# Editing a nanobody against a DUF2288 domain-containing protein

The target was a DUF2288 domain-containing protein from Cyanobacteriota.

Target sequence: MGNIHEQLLEELAEVEWSDLIPHAQRDALIVVSDSLNLIEVAEAIAGDRVAQVQNWIGEKLLEKPTQEQLSDWNSHPDNLFNTLIVQPFVLIQAVV

Starting nanobody, numbered sequentially along the chain: ELQLVESGGGLVQAGGSLTVSCAASGDISNALYTGWSRQAPGKERELVAEIWLDGLLNYADTVKGRFTISRDNAKNTLYLQMNSLKPEDTAMYYCAATVEVNPRYSERHWGQGTQVTVSG

Every structure and effect described here was computed by modelling the interface, not measured.

## The CDR2 face and neighbouring loops

The first variant put lysine in place of the binder's Leu56, a CDR2 residue that lay against target Val53 and Ile57. Basically, lysine pushed predicted binding far downward. No reliable bound arrangement emerged, probably because a charged group gives up water on meeting a hydrophobic patch and gets little in return. The starting design remained the best so far.

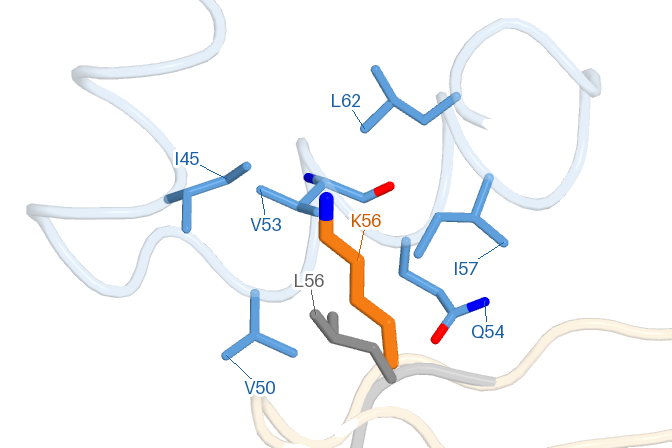
Lysine in place of Leu56, overlaid on the earlier pose near target Val53 and Ile57, with the old side chain gray, the new one orange and target residues blue. The close-ups each come from a single predicted structure, whose polar contacts are dashed; the description keeps to bonds found in a majority of the models.

The next variant had tryptophan in place of Tyr33, glycine in place of Leu53 and alanine in place of Ser106. Tyr33 had hydrogen-bonded to the backbone of target Asp27 and touched Asp27, Lys64 and Phe89. Leu53 had rested on target Pro88 and Phe89, while Ser106 had met target Arg26 and hydrogen-bonded to its backbone. Honestly, this mutant looked like a large step backward in the prediction, and it was dropped. With three loops altered and no dependable complex, no single edit could be blamed.

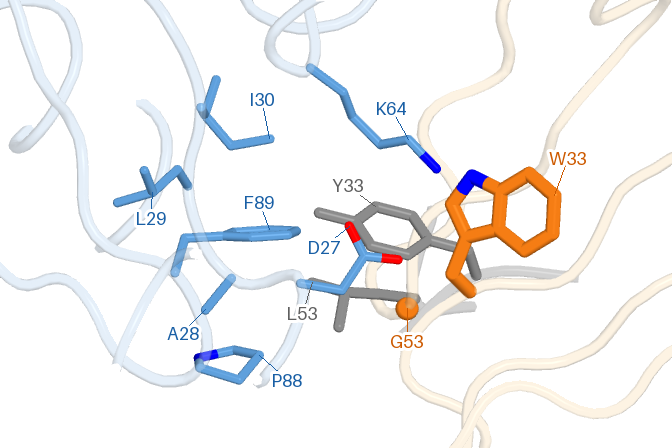
Tryptophan in place of Tyr33 and glycine in place of Leu53, overlaid on the earlier pose near target Asp27, Lys64, Pro88 and Phe89.

Another variant combined glutamine in place of Trp52, histidine in place of Leu56 and aspartate in place of Arg108. Trp52 had covered target Ile30, Ile57, Glu63 and Phe89, Leu56 had touched target Val53 and Ile57, and Arg108 had sat near the like charge of target Lys64. Following these edits, the binder was expected to hold the target far less tightly, and none was kept. Its position became uncertain. Losing two hydrophobic side chains may have outweighed any relief of charge repulsion.

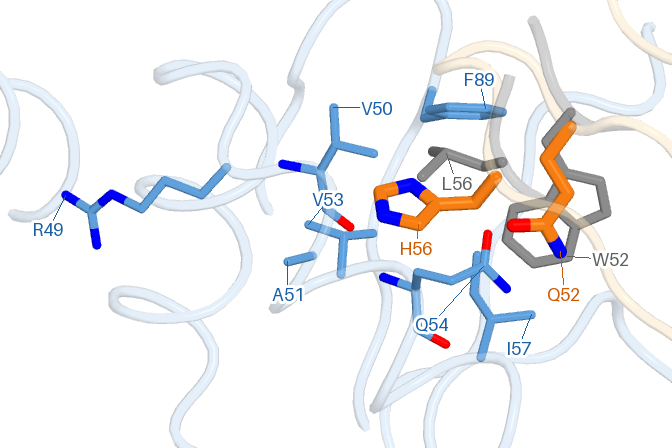
Glutamine in place of Trp52 and histidine in place of Leu56, overlaid on the earlier pose near target Val53, Ile57 and Phe89.

## CDR3 and the target's Arg26

Glycine in place of Leu53 and alanine in place of Ser106 returned, now with threonine in place of Tyr105. Leu53 had contacted target Pro88 and Phe89, Ser106 had bonded to the backbone of target Arg26, and Tyr105 had only grazed that arginine. This binder was predicted to outbind the best design so far, and all three edits were carried forward.

Gly53 just brushed target Phe89, Thr105 skimmed target Gln25 and Arg26, and Ala106 still lay against Arg26 without serine's hydrogen bond. Elsewhere, binder Leu32 gained contact with target Ala28, binder Trp52 left target Phe89, and binder Asn58 and Tyr59 lost their hydrogen bonds to target Lys60. Smaller side chains may have let the loops settle differently, but the contacts did not explain the gain.

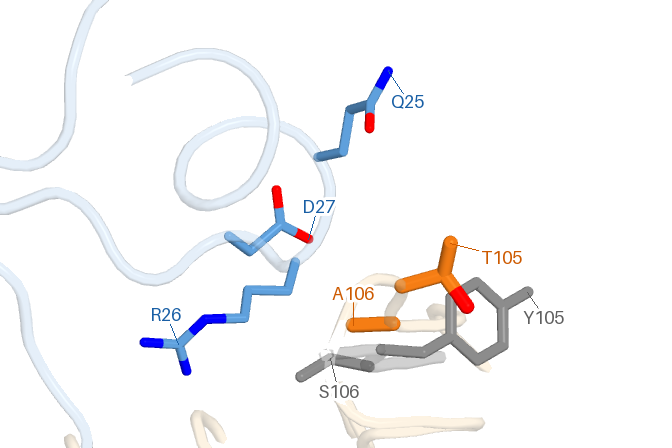
Alanine in place of Ser106 and threonine in place of Tyr105, beside target Gln25, Arg26 and Asp27.

## CDR1 and the target's Asp27, Lys64 and Phe89

Tryptophan in place of Tyr33 was then tried alone. The tyrosine had sat among target Asp27, Lys64 and Phe89, hydrogen-bonded to the Asp27 backbone. The variant showed greatly reduced binding in the model and was discarded. It had no trustworthy placement, perhaps because the larger ring system crowded the site and lacked tyrosine's hydroxyl. This edit could also have accounted for the earlier loss when it accompanied Gly53 and Ala106.

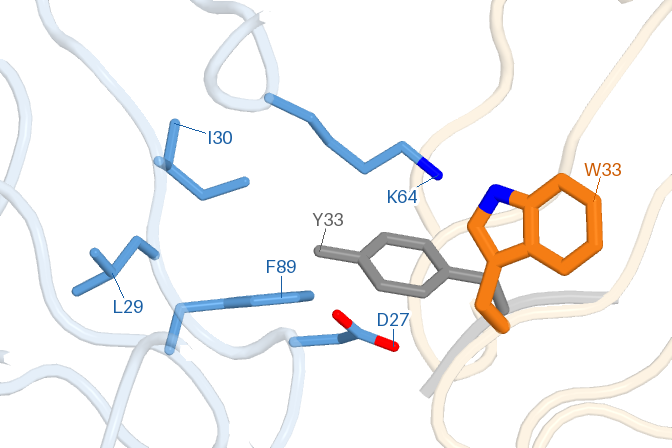
Tryptophan in place of Tyr33, overlaid on the earlier pose near target Asp27, Lys64 and Phe89.

The next variant paired tryptophan in place of Tyr33 with valine in place of Thr34. Tyr33 had the contacts just described, while Thr34 had no consistent partner on the target. Computed against the best design so far, the outcome was strongly negative for binding, and neither edit stayed. Again no convincing complex formed, suggesting that the neighbouring valine did not make room for tryptophan.

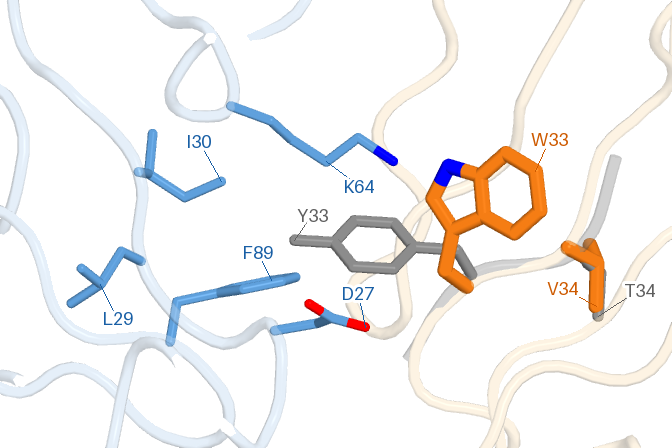
Tryptophan in place of Tyr33 and valine in place of Thr34, overlaid on the earlier pose near target Asp27, Lys64 and Phe89.

Tryptophan in place of Tyr33 also came with phenylalanine in place of Leu56. Tyr33 had touched target Asp27, Lys64 and Phe89, and Leu56 had touched target Val53 and Ile57. Basically, the pair drove modelled binding sharply downward and was set aside. The binder could not be placed with confidence. Since tryptophan had done the same alone, the result said little about phenylalanine.

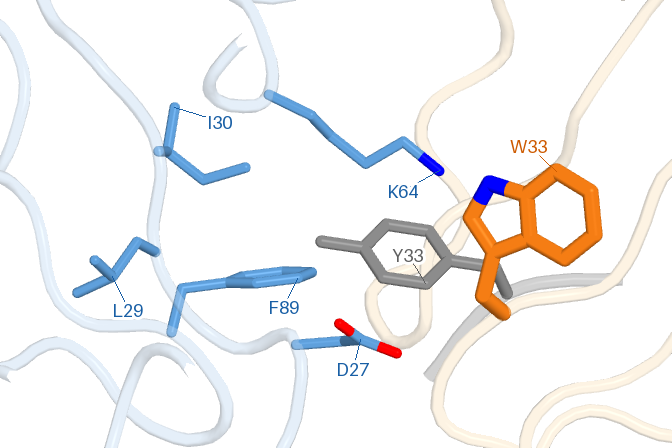
Tryptophan in place of Tyr33, with the variant laid onto the earlier pose beside target Asp27, Ile30, Lys64 and Phe89.

Glycine in place of Asn30 changed a CDR1 residue that made no lasting contact with the target. Honestly, the mutant looked like a wash for predicted binding. Glycine found no partner either, so this side chain probably mattered little to the interface. Asn30 stayed.

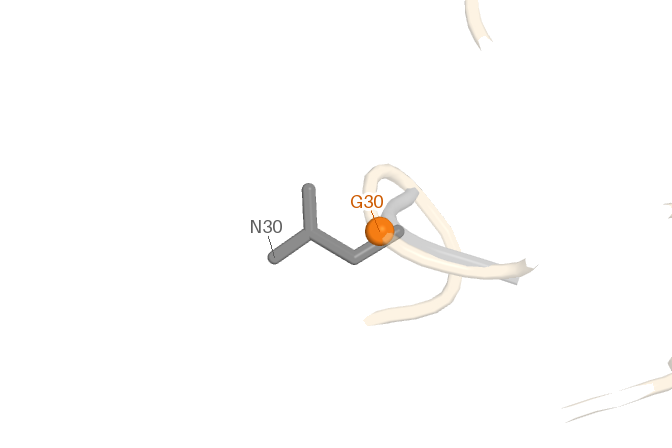
Glycine in place of Asn30, with no target residue close enough to be drawn.

## CDR2 and the target's Ile45, Val50 and Val53

Phenylalanine in place of Leu56 was next combined with glycine in place of Arg104. Leu56 had leaned on target Val53 and Ile57, while Arg104 had lightly touched target Pro22, Gln25 and Arg26. Following these edits, the binder was expected to bind more tightly, and it became the best design so far.

Phe56 spread across target Ile45, Val50 and Val53, and Gly104 kept the same faint contacts as arginine. Binder Leu32 reached target Asp27, while binder Glu100 lost its salt bridge to target Arg26. The broad ring plausibly covered the hydrophobic patch better, though removing a positive charge near Arg26 may also have helped. Neither edit was tested alone.

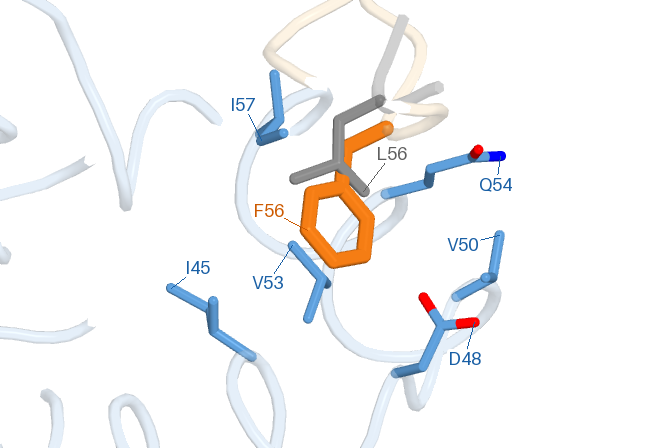
Phenylalanine in place of Leu56, beside target Ile45, Val50, Val53 and Ile57.

Then came leucine in place of Tyr33 and glutamine in place of Phe56. By now Tyr33 rested on target Lys64 and Phe89, and Phe56 on target Ile45, Val50 and Val53. This binder was predicted to underperform the best design so far by a wide margin, so both rings stayed. It found no well-defined position. Polar glutamine probably suited the hydrophobic patch poorly, and leucine may have been a poor substitute for tyrosine's flat ring.

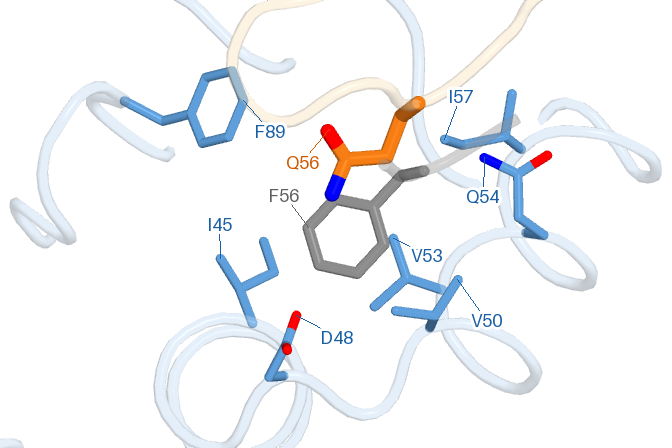
Glutamine in place of Phe56, near target Ile45, Val50 and Val53.

## The loops around the target's Phe89, Ile57 and Arg26

The next variant carried methionine in place of Gly53, phenylalanine in place of Tyr59 and glycine in place of Glu100. Gly53 had scarcely reached target Phe89, and the other two no longer had stable target contacts. The variant showed much weaker computed binding and was not kept.

Met53 settled on target Pro88, Phe59 grazed target Lys60, and Gly100 stayed clear of the target. Binder Leu32 traded target Ala28 for Pro88 and Phe89, while binder Trp52 traded target Leu62 and Glu63 for Phe89. This partly restored the starting arrangement, so bulk at position 53 may have favored a poorer fit, although the other edits could have contributed.

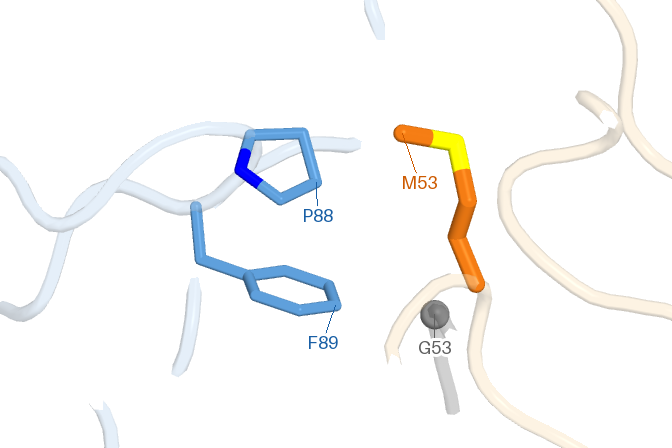
Methionine in place of Gly53, beside target Pro88 and Phe89.

Tryptophan in place of Tyr33 was tried alone on the updated design, where the tyrosine touched target Lys64 and Phe89 but no longer bonded to target Asp27. Computed against the best design so far, the outcome was heavily negative for binding, and tyrosine stayed. No reliable complex appeared. With that hydrogen bond already absent, size or shape seemed the likelier obstacle.

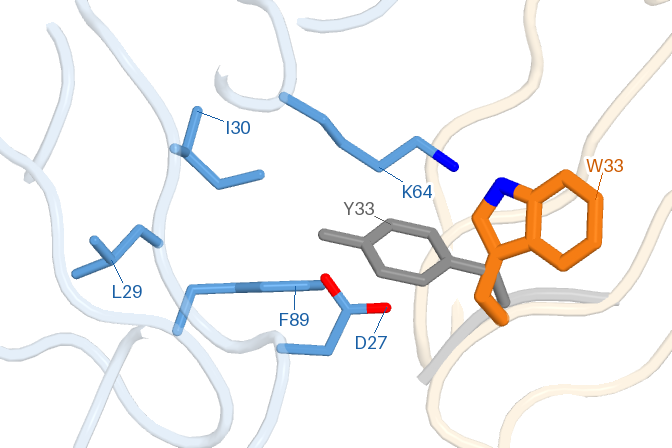
Tryptophan in place of Tyr33, superimposed on the earlier pose near target Asp27, Lys64 and Phe89.

Glycine in place of Asn58 changed a CDR2 residue that lay against target Ile57. Basically, the edit sent predicted binding steeply downward, and it was rejected. Gly58 made no persistent contact and the binder shifted: its Tyr33 left target Lys64, its Leu57 stopped packing against target Gln54, its Phe56 exchanged target Ile45 for Ile57, and its Trp52 met target Phe89. Asparagine may have braced the interface, either through its contact or by being less flexible than glycine.

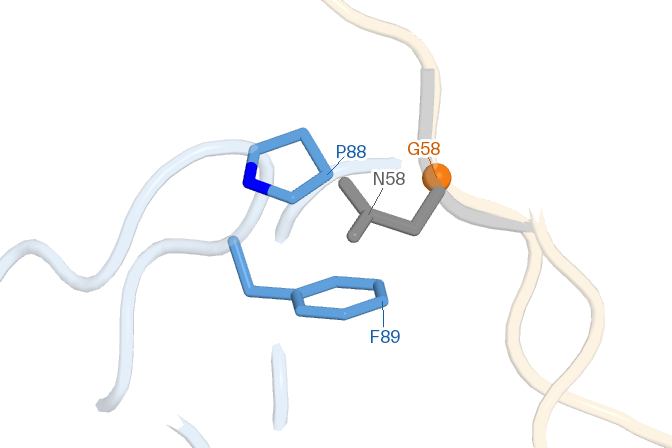
Glycine in place of Asn58, with the old binder laid onto the new pose and target Pro88 and Phe89 drawn.

In CDR3, arginine in place of Glu100 came with valine in place of Gly104. Glu100 had no regular target partner, and Gly104 skimmed target Pro22, Gln25 and Arg26. Honestly, the modelled mutant looked like a major step backward, and both edits were dropped. Its placement was too uncertain to reveal a cause. Arginine might have repelled target Arg26, or branched valine might have strained the loop.

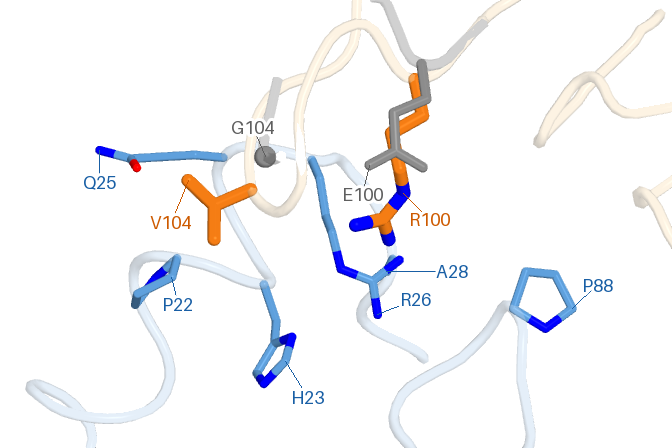
Arginine in place of Glu100 and valine in place of Gly104, overlaid on the earlier pose near target Pro22, Gln25 and Arg26.

## The centre and edge of CDR2

Another variant had tyrosine in place of Trp52, glycine in place of Asn58 and aspartate in place of Glu100. Trp52 had spanned target Ile30, Ile57, Leu62 and Glu63, Asn58 had touched target Ile57, and Glu100 had no stable contact. Following these edits, the binder was predicted to bind far less tightly, and none was retained. No credible bound position emerged. Gly58 had already been costly alone, so the effect of the smaller ring at position 52 remained unknown.

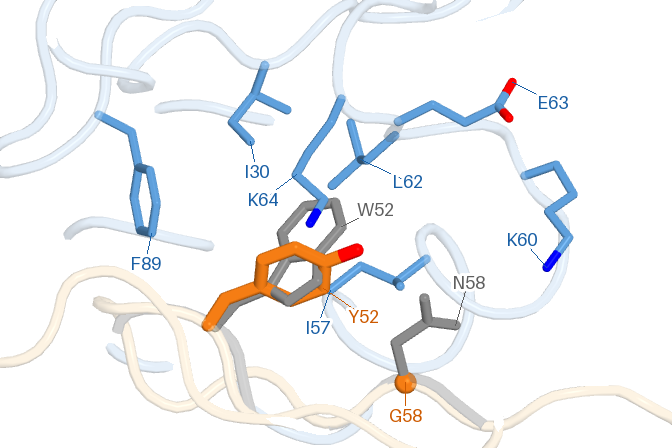
Tyrosine in place of Trp52 and glycine in place of Asn58, overlaid on the earlier pose near target Ile30, Ile57, Leu62 and Glu63.

Serine in place of Gly55 changed a residue that only brushed target Val50 and Gln54. The binder with serine was predicted to outbind the best design so far, and the edit was kept. Ser55 hydrogen-bonded to target Asp48. Elsewhere, binder Ala106 gained contact with target Asp27, and the binder's framework Lys64 lost its hydrogen bond to the backbone of target Gly58. The small hydroxyl side chain probably helped by reaching a carboxylate beside the hydrophobic patch without displacing binder Phe56.

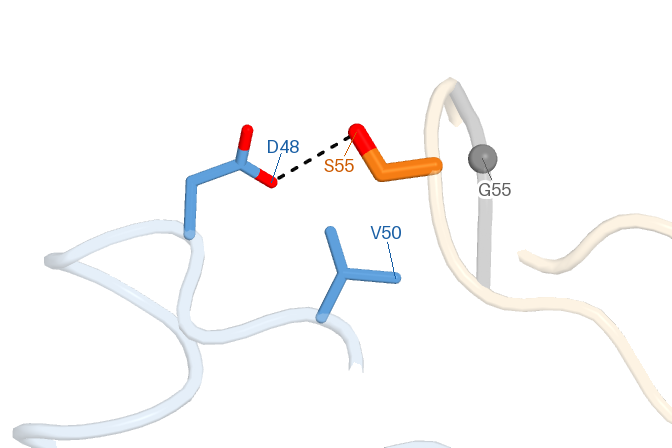
Serine in place of Gly55, beside target Asp48 and Val50.

## The whole interface

The best design overall carried Gly53, Ser55, Phe56, Gly104, Thr105 and Ala106. Its interface was modelled with confidence, and its predicted binding was far better than that of the starting design.

Final sequence: ELQLVESGGGLVQAGGSLTVSCAASGDISNALYTGWSRQAPGKERELVAEIWGDSFLNYADTVKGRFTISRDNAKNTLYLQMNSLKPEDTAMYYCAATVEVNPGTAERHWGQGTQVTVSG

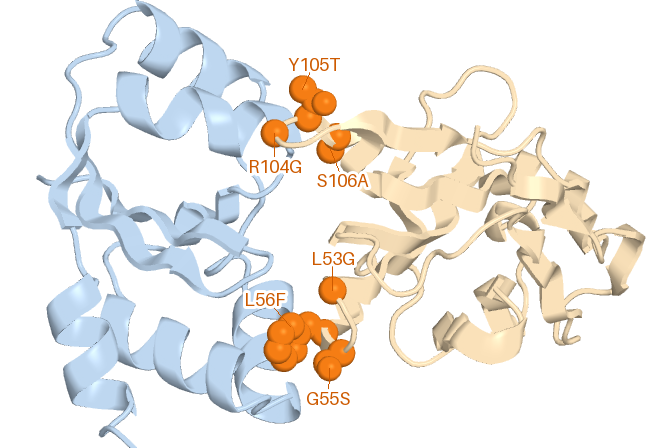
The whole final complex, with the target pale blue, the binder pale orange and the side chains that differ from the start as orange spheres.

The predictions favored an aromatic core on the binder: Tyr33 against target Lys64 and Phe89, Trp52 across target Ile30, Ile57 and Leu62 through Lys64, and Phe56 on target Ile45, Val50 and Val53. Around that core, they favored a small hydrogen-bond donor at binder position 55 for target Asp48, and asparagine at 58 against target Ile57. Binder Glu50 formed a salt bridge with target Lys64, binder Leu57 made a backbone hydrogen bond to target Gln54, and binder Thr98 touched target Asp27, though no edit tested these three.

The predictions also favored small residues at binder positions 53 and 104 through 106, but only as parts of combined edits. The clearest things to avoid were tryptophan at 33, lysine at 56 and glycine at 58, each costly alone. Less certainly, because other edits came with them, the predictions disfavored replacing Trp52, putting leucine at 33, restoring bulk at 53, making 56 polar, and pairing Arg100 with Val104.